Side-chain replacements in a nanobody modelled against CutA

The starting design was a 112-residue nanobody (VHH), placed against a largely helical patch of the divalent-cation tolerance protein CutA from Alphaproteobacteria. All structures and binding changes described here were computed by prediction, not measured.

Target sequence: MTRTEAPDDVVLVYTTAASLVEAETIGADLVERRLAACVNILPHMRSLYRWNGVVERADEVVMIVKTVRRLVEPARQRFREAHSYDTPALLVIEAPGGDPDYIAWLRAETA

Starting nanobody: EVQLVESGGGLVQAGGSLRLSCVASGIIISDNLLAWYRQPPGNERDWVATIMEDVTSYADSVKGRFTVSRDNAKNTLYLQMNSLEPEDTATYYCWDHLNQIWGQGTLVTVSS

Predicted structure:
């Protein structure tokens, strides 16, 4: 079944930050500007990745931004301006379903 | 008080072009996310385009035909509409996302 992506579809934006302070600063900005309904912050994450041919490790913070599709690009821009990383991870995750009341709240907070 | 006033609507033939304006007062548009929505006759209001700083986004139905822009010196938001189709007929509204304010709307009618 193929479904056309709608501007008010709920999405999660997965991204990372170098510190809890950075994550909270960016997260508060997104919520205050109504670019996200909420931002979940997971304060401890170990990242393993290959960079310039070497597997590296970093201690990071995970951010999960709950928003709607039409606001992803504005939210991405705020994050890019505030982020300390040169190449931050930022992925959009589709949320094809969920609790109807929660989805309605999320859409209302980002309307 | 924040006000948004749209203008530039009218009757245009299919394939034609039109530029809408939205003059803002009580805000500085360079700091806000602004958007265009449209309401076709007898239908719900649909998102058309968004601009924040230099970042723009468009609904799939208008991508490649419409361009949103702003002139910070005139505190004015624009919507350039090209290759207009009868399905583009609607009342077009300017929206200030932060302040949650609608303009009064300007009617665009595209004749076949």
């Amino acid at each position: 079944m193929t479904r056309t992506e709608a501007p008010d579809d709920v999405v999660l934006v997965y991204t990372t930050a170098a510190s809890l302070v950075e994550a909270e600063t960016i997260g508060a900005d997104l919520v205050e500007r109504r670019l996200a309904a909420c931002v979940n912050i997971l304060p401890h994450m170990r990242s393993l990745y290959r960079w310039n041919g070497v597997v590296e490790r970093a201690d990071e913070v995970v951010m999960i931004v709950k928003t709607v599709r039409r606001l992803v690009e504005p939210a991405r821009q705020r994050f890019r301006e505030a982020h300390s990383y040169d190449t931050p991870a930022l992925l959009v995750i589709e949320a094809p379903g969920g609790d109807p009341d929660y989805i309605a709240w999320l859409r209302a907070e980002t309307a | 008080e924040v006000q948004l006033v749209e203008s530039g609507g009218g009757l245009v033939q299919a394939g034609g072009s039109l530029r809408l304006s939205c003059v803002a007062s009580g805000i500085i548009i360079s700091d806000n996310l602004l958007a265009w929505y449209r309401q076709p006759p007898g239908n719900e209001r649909d998102w058309v385009a968004t601009i924040m700083e230099d970042v723009t986004s468009y609904a799939d139905s208008v991508k490649g035909r419409f361009t949103v822009s702003r002139d910070n010196a005139k505190n004015t938001l624009y919507l350039q509409m090209n290759s207009l189709e009868p399905e583009d007929t609607a009342t077009y509204y300017c929206w200030d996302h932060l302040n949650q304010i609608w303009g009064q709307g300007t009617l665009v009618t595209v004749s076949s």

Numbering runs sequentially along each chain and follows no antibody scheme. The binder's Leu33, in CDR1, rested on target Pro74. In CDR2, Met52 lay across the target's Pro74, Gln77 and Arg78, Val55 met its Glu73 and Gln77, and Glu53 sat near its similarly charged Glu81. In CDR3, His97 contacted target Arg34 and Leu71 and hydrogen-bonded to the target backbone at Arg34 and Ala111. Binder Leu98 leaned on target Arg33, while binder Gln100 touched target Arg34 and bonded to the Ala111 backbone. From the framework, Tyr37 hydrogen-bonded to target Arg70, and Trp47 covered target Pro7 and Arg70.

The first variant carried L33I, and its predicted affinity for the target improved. This CDR1 side chain exchanged its contact with target Pro74 for one with target Leu35. Elsewhere, binder Trp95 came to rest on target Ala111, and binder His97 gained a hydrogen bond to the backbone of target Arg33. Isoleucine is the same size as leucine but branches nearer the backbone, a change of shape that may have helped CDR3 settle. This variant became the parent.

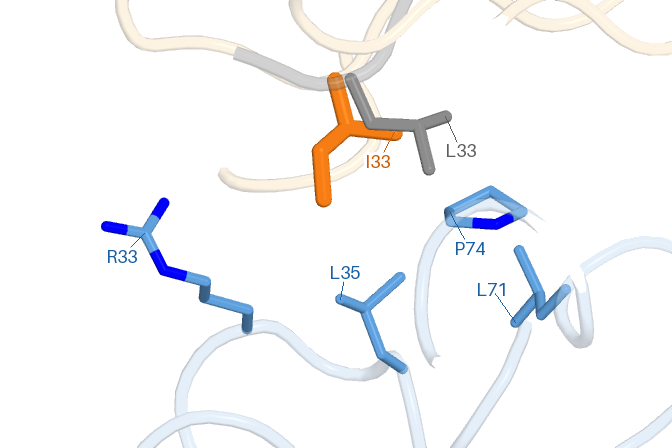
L33I is shown with the old side chain in gray, the new one in orange, and target Arg33, Leu35, Leu71 and Pro74 in blue. Each close-up shows one of several predicted models, with close polar atoms joined by dashes; the text follows the consensus of the predictions, so the two can differ.

Following I33F and V55R, the binder was predicted to bind far more weakly than the parent. It could not be placed reliably, so its new contacts were unknown. In the parent, Ile33 had met target Leu35, and Val55 target Glu73 and Gln77. Both replacements added bulk and either could have crowded the interface. Neither was kept.

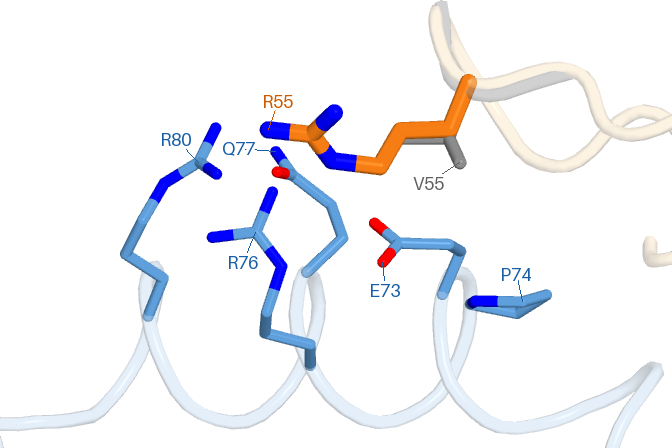
V55R is overlaid on the parent's pose beside target Glu73, Pro74, Arg76, Gln77 and Arg80.

W95V with H97V amounted to a large predicted impairment, and no dependable binding arrangement emerged. Valine has no side-chain group that could reproduce the hydrogen bonds from binder His97 to the target backbone, and it offers target Ala111 much less surface than binder Trp95 did. Either loss in CDR3 might have mattered, and the parent stayed unchanged.

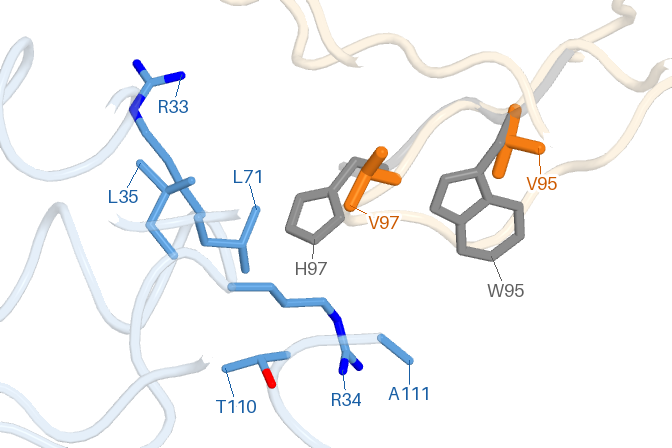
W95V and H97V are overlaid on the parent's pose with target Arg33, Arg34, Leu35, Leu71, Thr110 and Ala111.

Modelling suggested that, upon M52L, the binder lost affinity for the target. The leucine in CDR2 still touched target Pro74 and Arg78 but no longer reached Gln77. Both side chains are hydrophobic, so the longer, unbranched methionine probably followed this helical surface better. Met52 was retained.

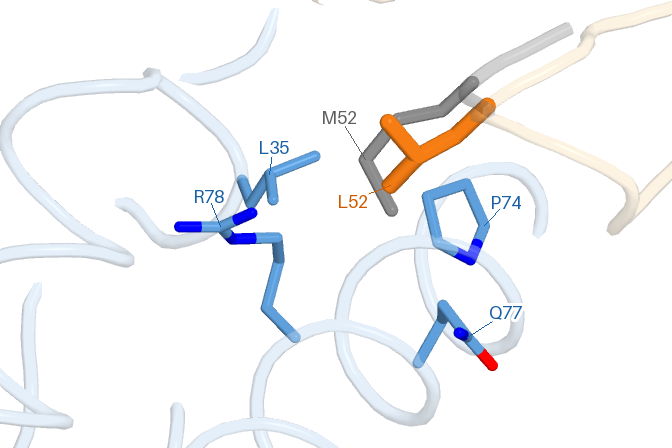
M52L is shown with target Leu35, Pro74, Gln77 and Arg78.

With V55G and L98F in place, the binder was expected to bind much less readily, and its position on the target was uncertain. Glycine removed the CDR2 side chain that had met target Glu73 and Gln77, while phenylalanine enlarged the CDR3 side chain beside target Arg33. This variant could not distinguish lost packing from added bulk, and it was set aside.

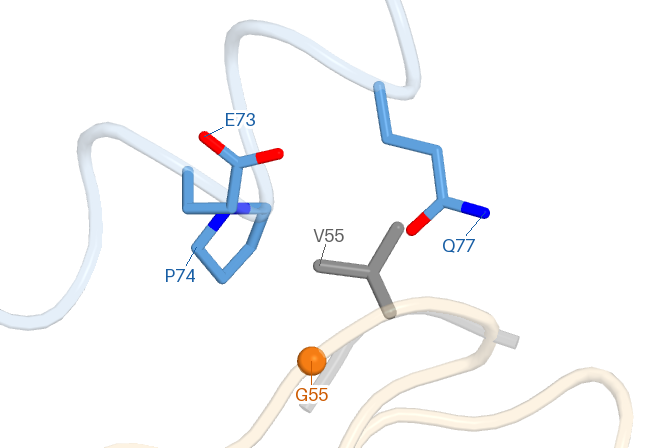
V55G is shown with target Glu73, Pro74 and Gln77.

Another variant combined V55K and L98F, and computed affinity worsened sharply. A lysine at binder position 55 could in principle pair with target Glu73, but there was no trustworthy structure to show it. Sharing L98F with the preceding variant cast suspicion on the phenylalanine, although both variants had also given up Val55. The parent was kept.

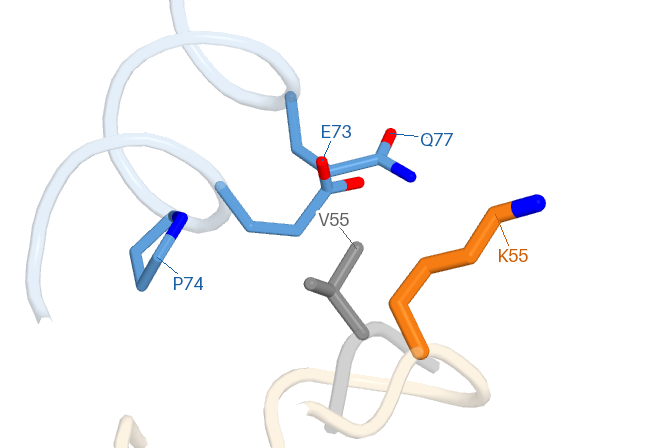
V55K is shown with target Glu73, Pro74 and Gln77.

Following E53D, the binder was predicted to bind about as strongly as before. The parent's Glu53, in CDR2, formed a salt bridge with target Arg78 while lying near target Glu81. The shorter aspartate lost the bridge and remained near the like charge, which suggested that the bridge contributed little, at least while the position stayed acidic. The parent kept Glu53.

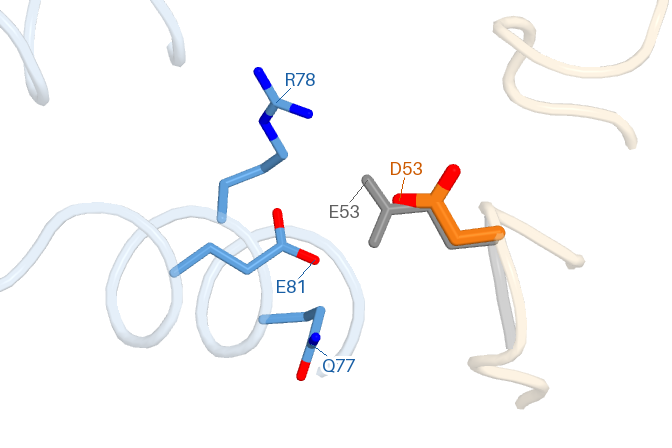
E53D is shown with target Gln77, Arg78 and Glu81.

H97W on its own was a severe predicted impairment and was not carried forward. Binder His97 had fitted against target Arg34 and Leu71 while bonding to the target backbone at Arg33, Arg34 and Ala111. No credible pose was found with tryptophan. Its larger ring system, which lacks histidine's second nitrogen, probably could not reproduce that close polar fit.

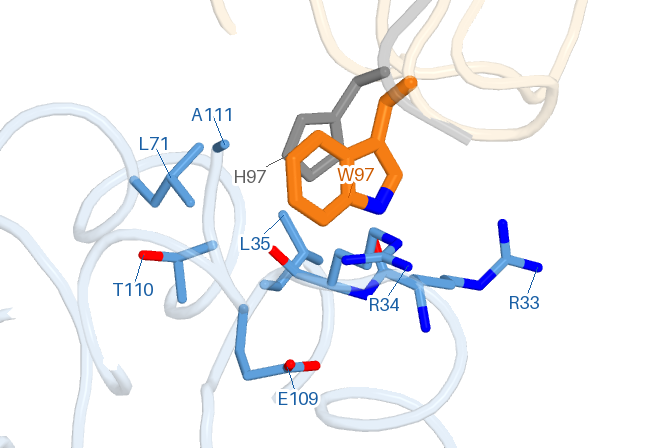
H97W is overlaid on the parent's pose among target Arg33, Arg34, Leu35, Leu71, Glu109, Thr110 and Ala111.

Modelling indicated that, upon S57G, the binder lost affinity. Ser57, in CDR2, had only grazed target Arg70, and glycine made no lasting contact with the target. So faint a contact hardly explained the result, though glycine may have made the local backbone more flexible. Serine stayed.

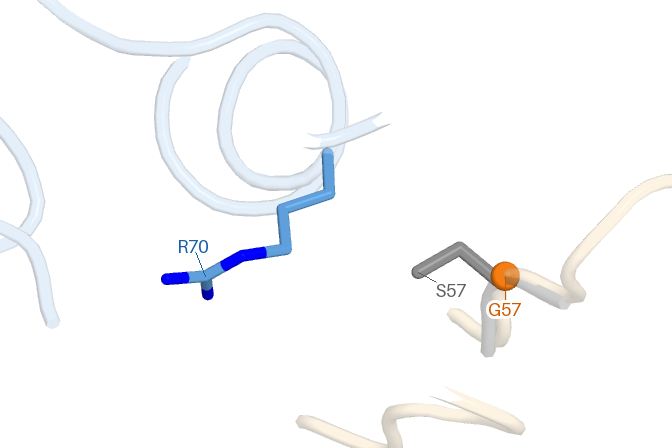
S57G is shown with target Arg70.

Given L98R, the binder was expected to bind far less readily, and it had no well-defined placement. The leucine in CDR3 had lain against target Arg33, whose side chain offers a nonpolar stem as well as a charged tip. Another arginine there plausibly brought both repulsion and excess length. The parent kept Leu98.

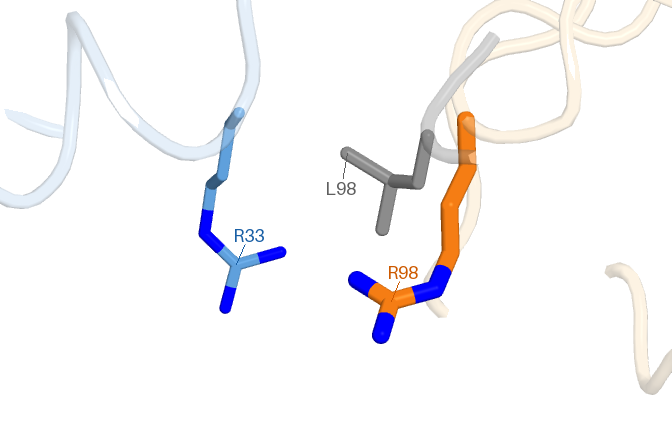
L98R is shown with target Arg33.

The next variant carried E53H and V55I, and predicted affinity fell steeply. Histidine removed the negative charge that had paired with target Arg78, and isoleucine added a carbon where valine had met target Glu73 and Gln77. The modelled complex was too uncertain to interpret, and neither CDR2 replacement could be blamed individually. Both were dropped.

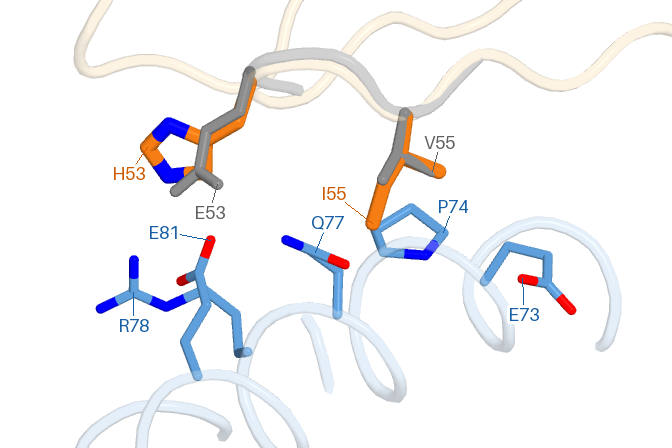
E53H and V55I are overlaid on the parent's pose with target Glu73, Pro74, Gln77, Arg78 and Glu81.

Following L98F alone, the binder was predicted to bind far more weakly, with no reliable pose, so leucine again remained. Hydrophobicity was apparently not enough beside target Arg33, where a rigid aromatic ring may have fitted poorly. This replacement could by itself account for the losses in the earlier variants containing it, leaving the separate effects of V55G and V55K unknown.

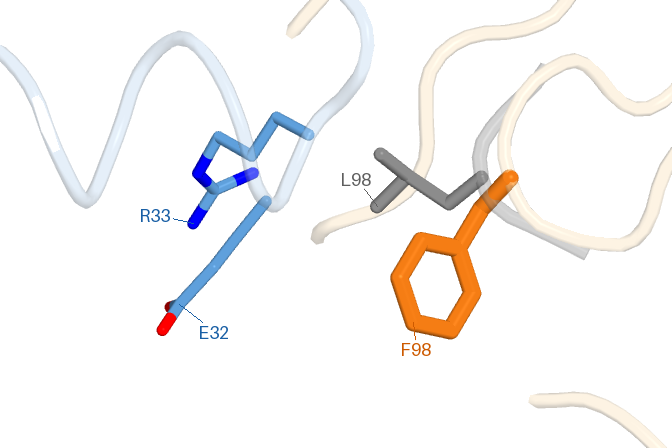
L98F is shown with target Glu32 and Arg33.

N32D with T56I came out as a predicted improvement. Neither binder position, 32 in CDR1 or 56 in CDR2, touched the target consistently before or after, so the contacts did not explain the gain. An extra negative charge might suit this arginine-rich site, or isoleucine might steady its loop, but the replacements were not tested separately. Both were carried forward, joining L33I in the new parent.

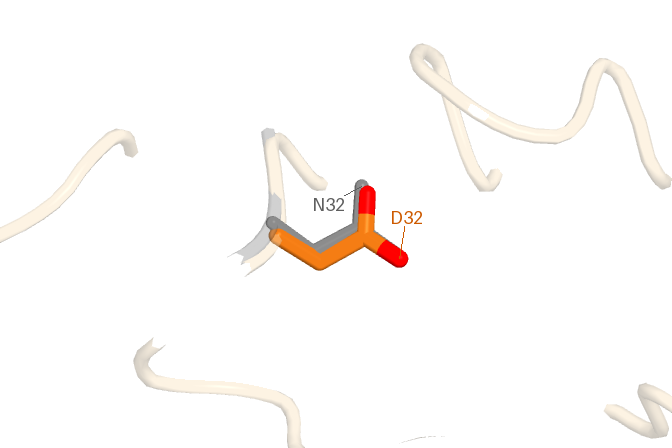
N32D is shown with no target residue near enough to be drawn.

Modelling suggested that, upon D31Y and E53K, the binder lost much of the new parent's affinity. Its Asp31, in CDR1, had brushed target Arg33, and its Glu53 had bridged to target Arg78. The variant could not be positioned with confidence. Removing acids and adding a lysine near these arginines was plausibly unfavorable, although the bulk of tyrosine could also have contributed. Neither replacement was adopted.

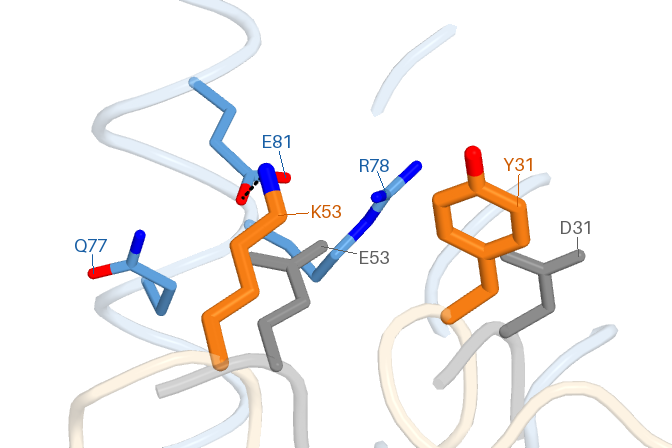
D31Y and E53K are shown with target Gln77, Arg78 and Glu81.

Carrying H97W and L98K, the binder was expected to bind much less readily, and its contacts could not be established. H97W had already been damaging alone, probably by disrupting the bonds from CDR3 to the target backbone. Lysine beside target Arg33 might have added repulsion, but all that could be concluded was that it offered no rescue. The parent stood.

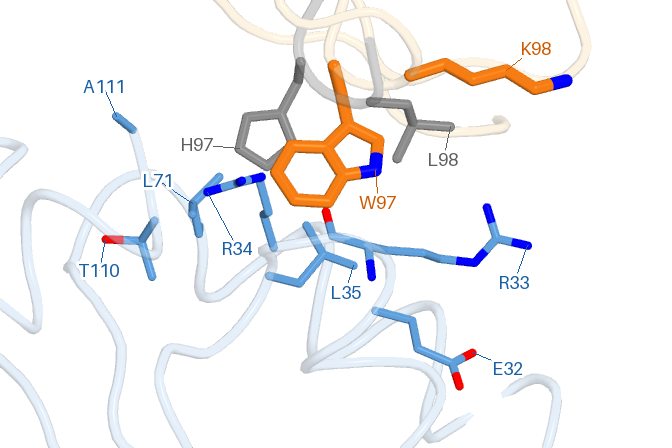
H97W and L98K are overlaid on the parent's pose with target Glu32, Arg33, Arg34, Leu35, Leu71, Thr110 and Ala111.

I33F was then tried alone, and computed affinity worsened greatly. Where the CDR1 isoleucine had touched target Leu35, phenylalanine also reached target Leu71 and Pro74, but binder His97 lost its own contact with Leu71. The ring may have gained its wider footprint by disturbing the fit of CDR3. It could also have been enough to explain the earlier loss alongside V55R. Ile33 was retained.

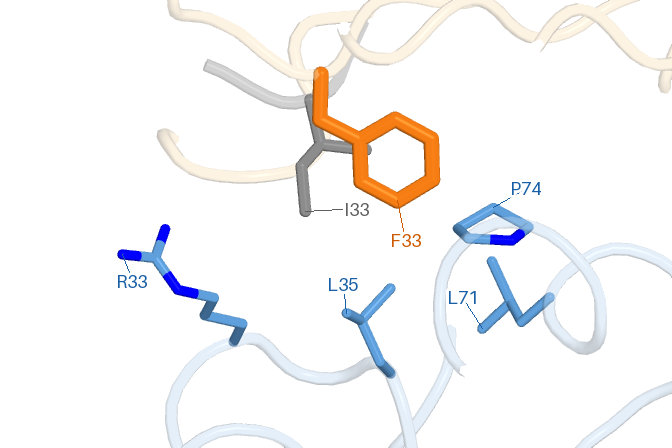
I33F is shown with target Arg33, Leu35, Leu71 and Pro74.

Following V55T and L98S, the binder was predicted to bind far more weakly than the parent. Its Thr55 held on to target Glu73 but lost Gln77, and its Ser98 gave up target Arg33 without finding another stable partner. Binder Tyr37 regained a hydrogen bond to target Arg70, which did not compensate. Reduced nonpolar packing was a likely cause, though the share of each position was unresolved, and the pair was discarded.

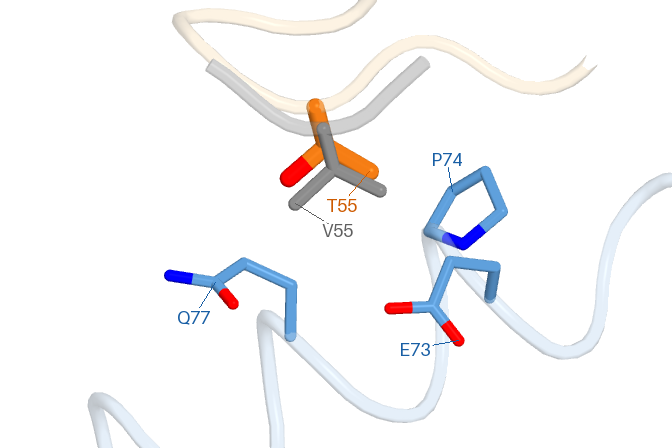
V55T is shown with target Glu73, Pro74 and Gln77.

The best design overall combined L33I, N32D and T56I. It was predicted to bind far better than the starting nanobody, and its interface was modelled with confidence.

Final nanobody: EVQLVESGGGLVQAGGSLRLSCVASGIIISDDILAWYRQPPGNERDWVATIMEDVISYADSVKGRFTVSRDNAKNTLYLQMNSLEPEDTATYYCWDHLNQIWGQGTLVTVSS

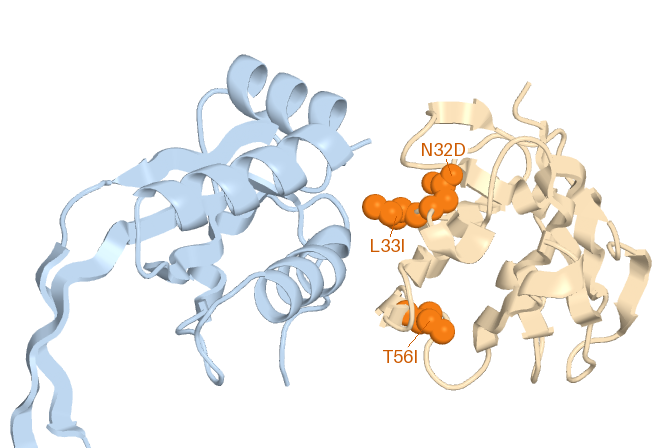
The whole final complex is shown with the target in pale blue, the binder in pale orange, and the side chains changed by N32D, L33I and T56I as orange spheres.

For this target, the predictions favored a closely fitted CDR3. Binder position 97 was best served by histidine, compact and able to bond to the target backbone at Arg33, Arg34 and Ala111, and position 98 by leucine against target Arg33. In CDR1 they favored isoleucine at 33, against target Leu35. In CDR2 they preferred flexible methionine to leucine at 52, spanning target Pro74, Gln77 and Arg78, and serine to glycine at 57, while either acid served at 53. Binder Asp32 and Ile56 were favored as a pair despite lacking steady contacts.

The binder's Trp47, Val55, Trp95 and Gln100 completed the interface, but none was replaced alone, so their requirements remained open. The predictions weighed most clearly against larger aromatic side chains at binder positions 33, 97 and 98, and against arginine at 98. Other added positive charges fared badly too, though only in combinations that left their own effect uncertain.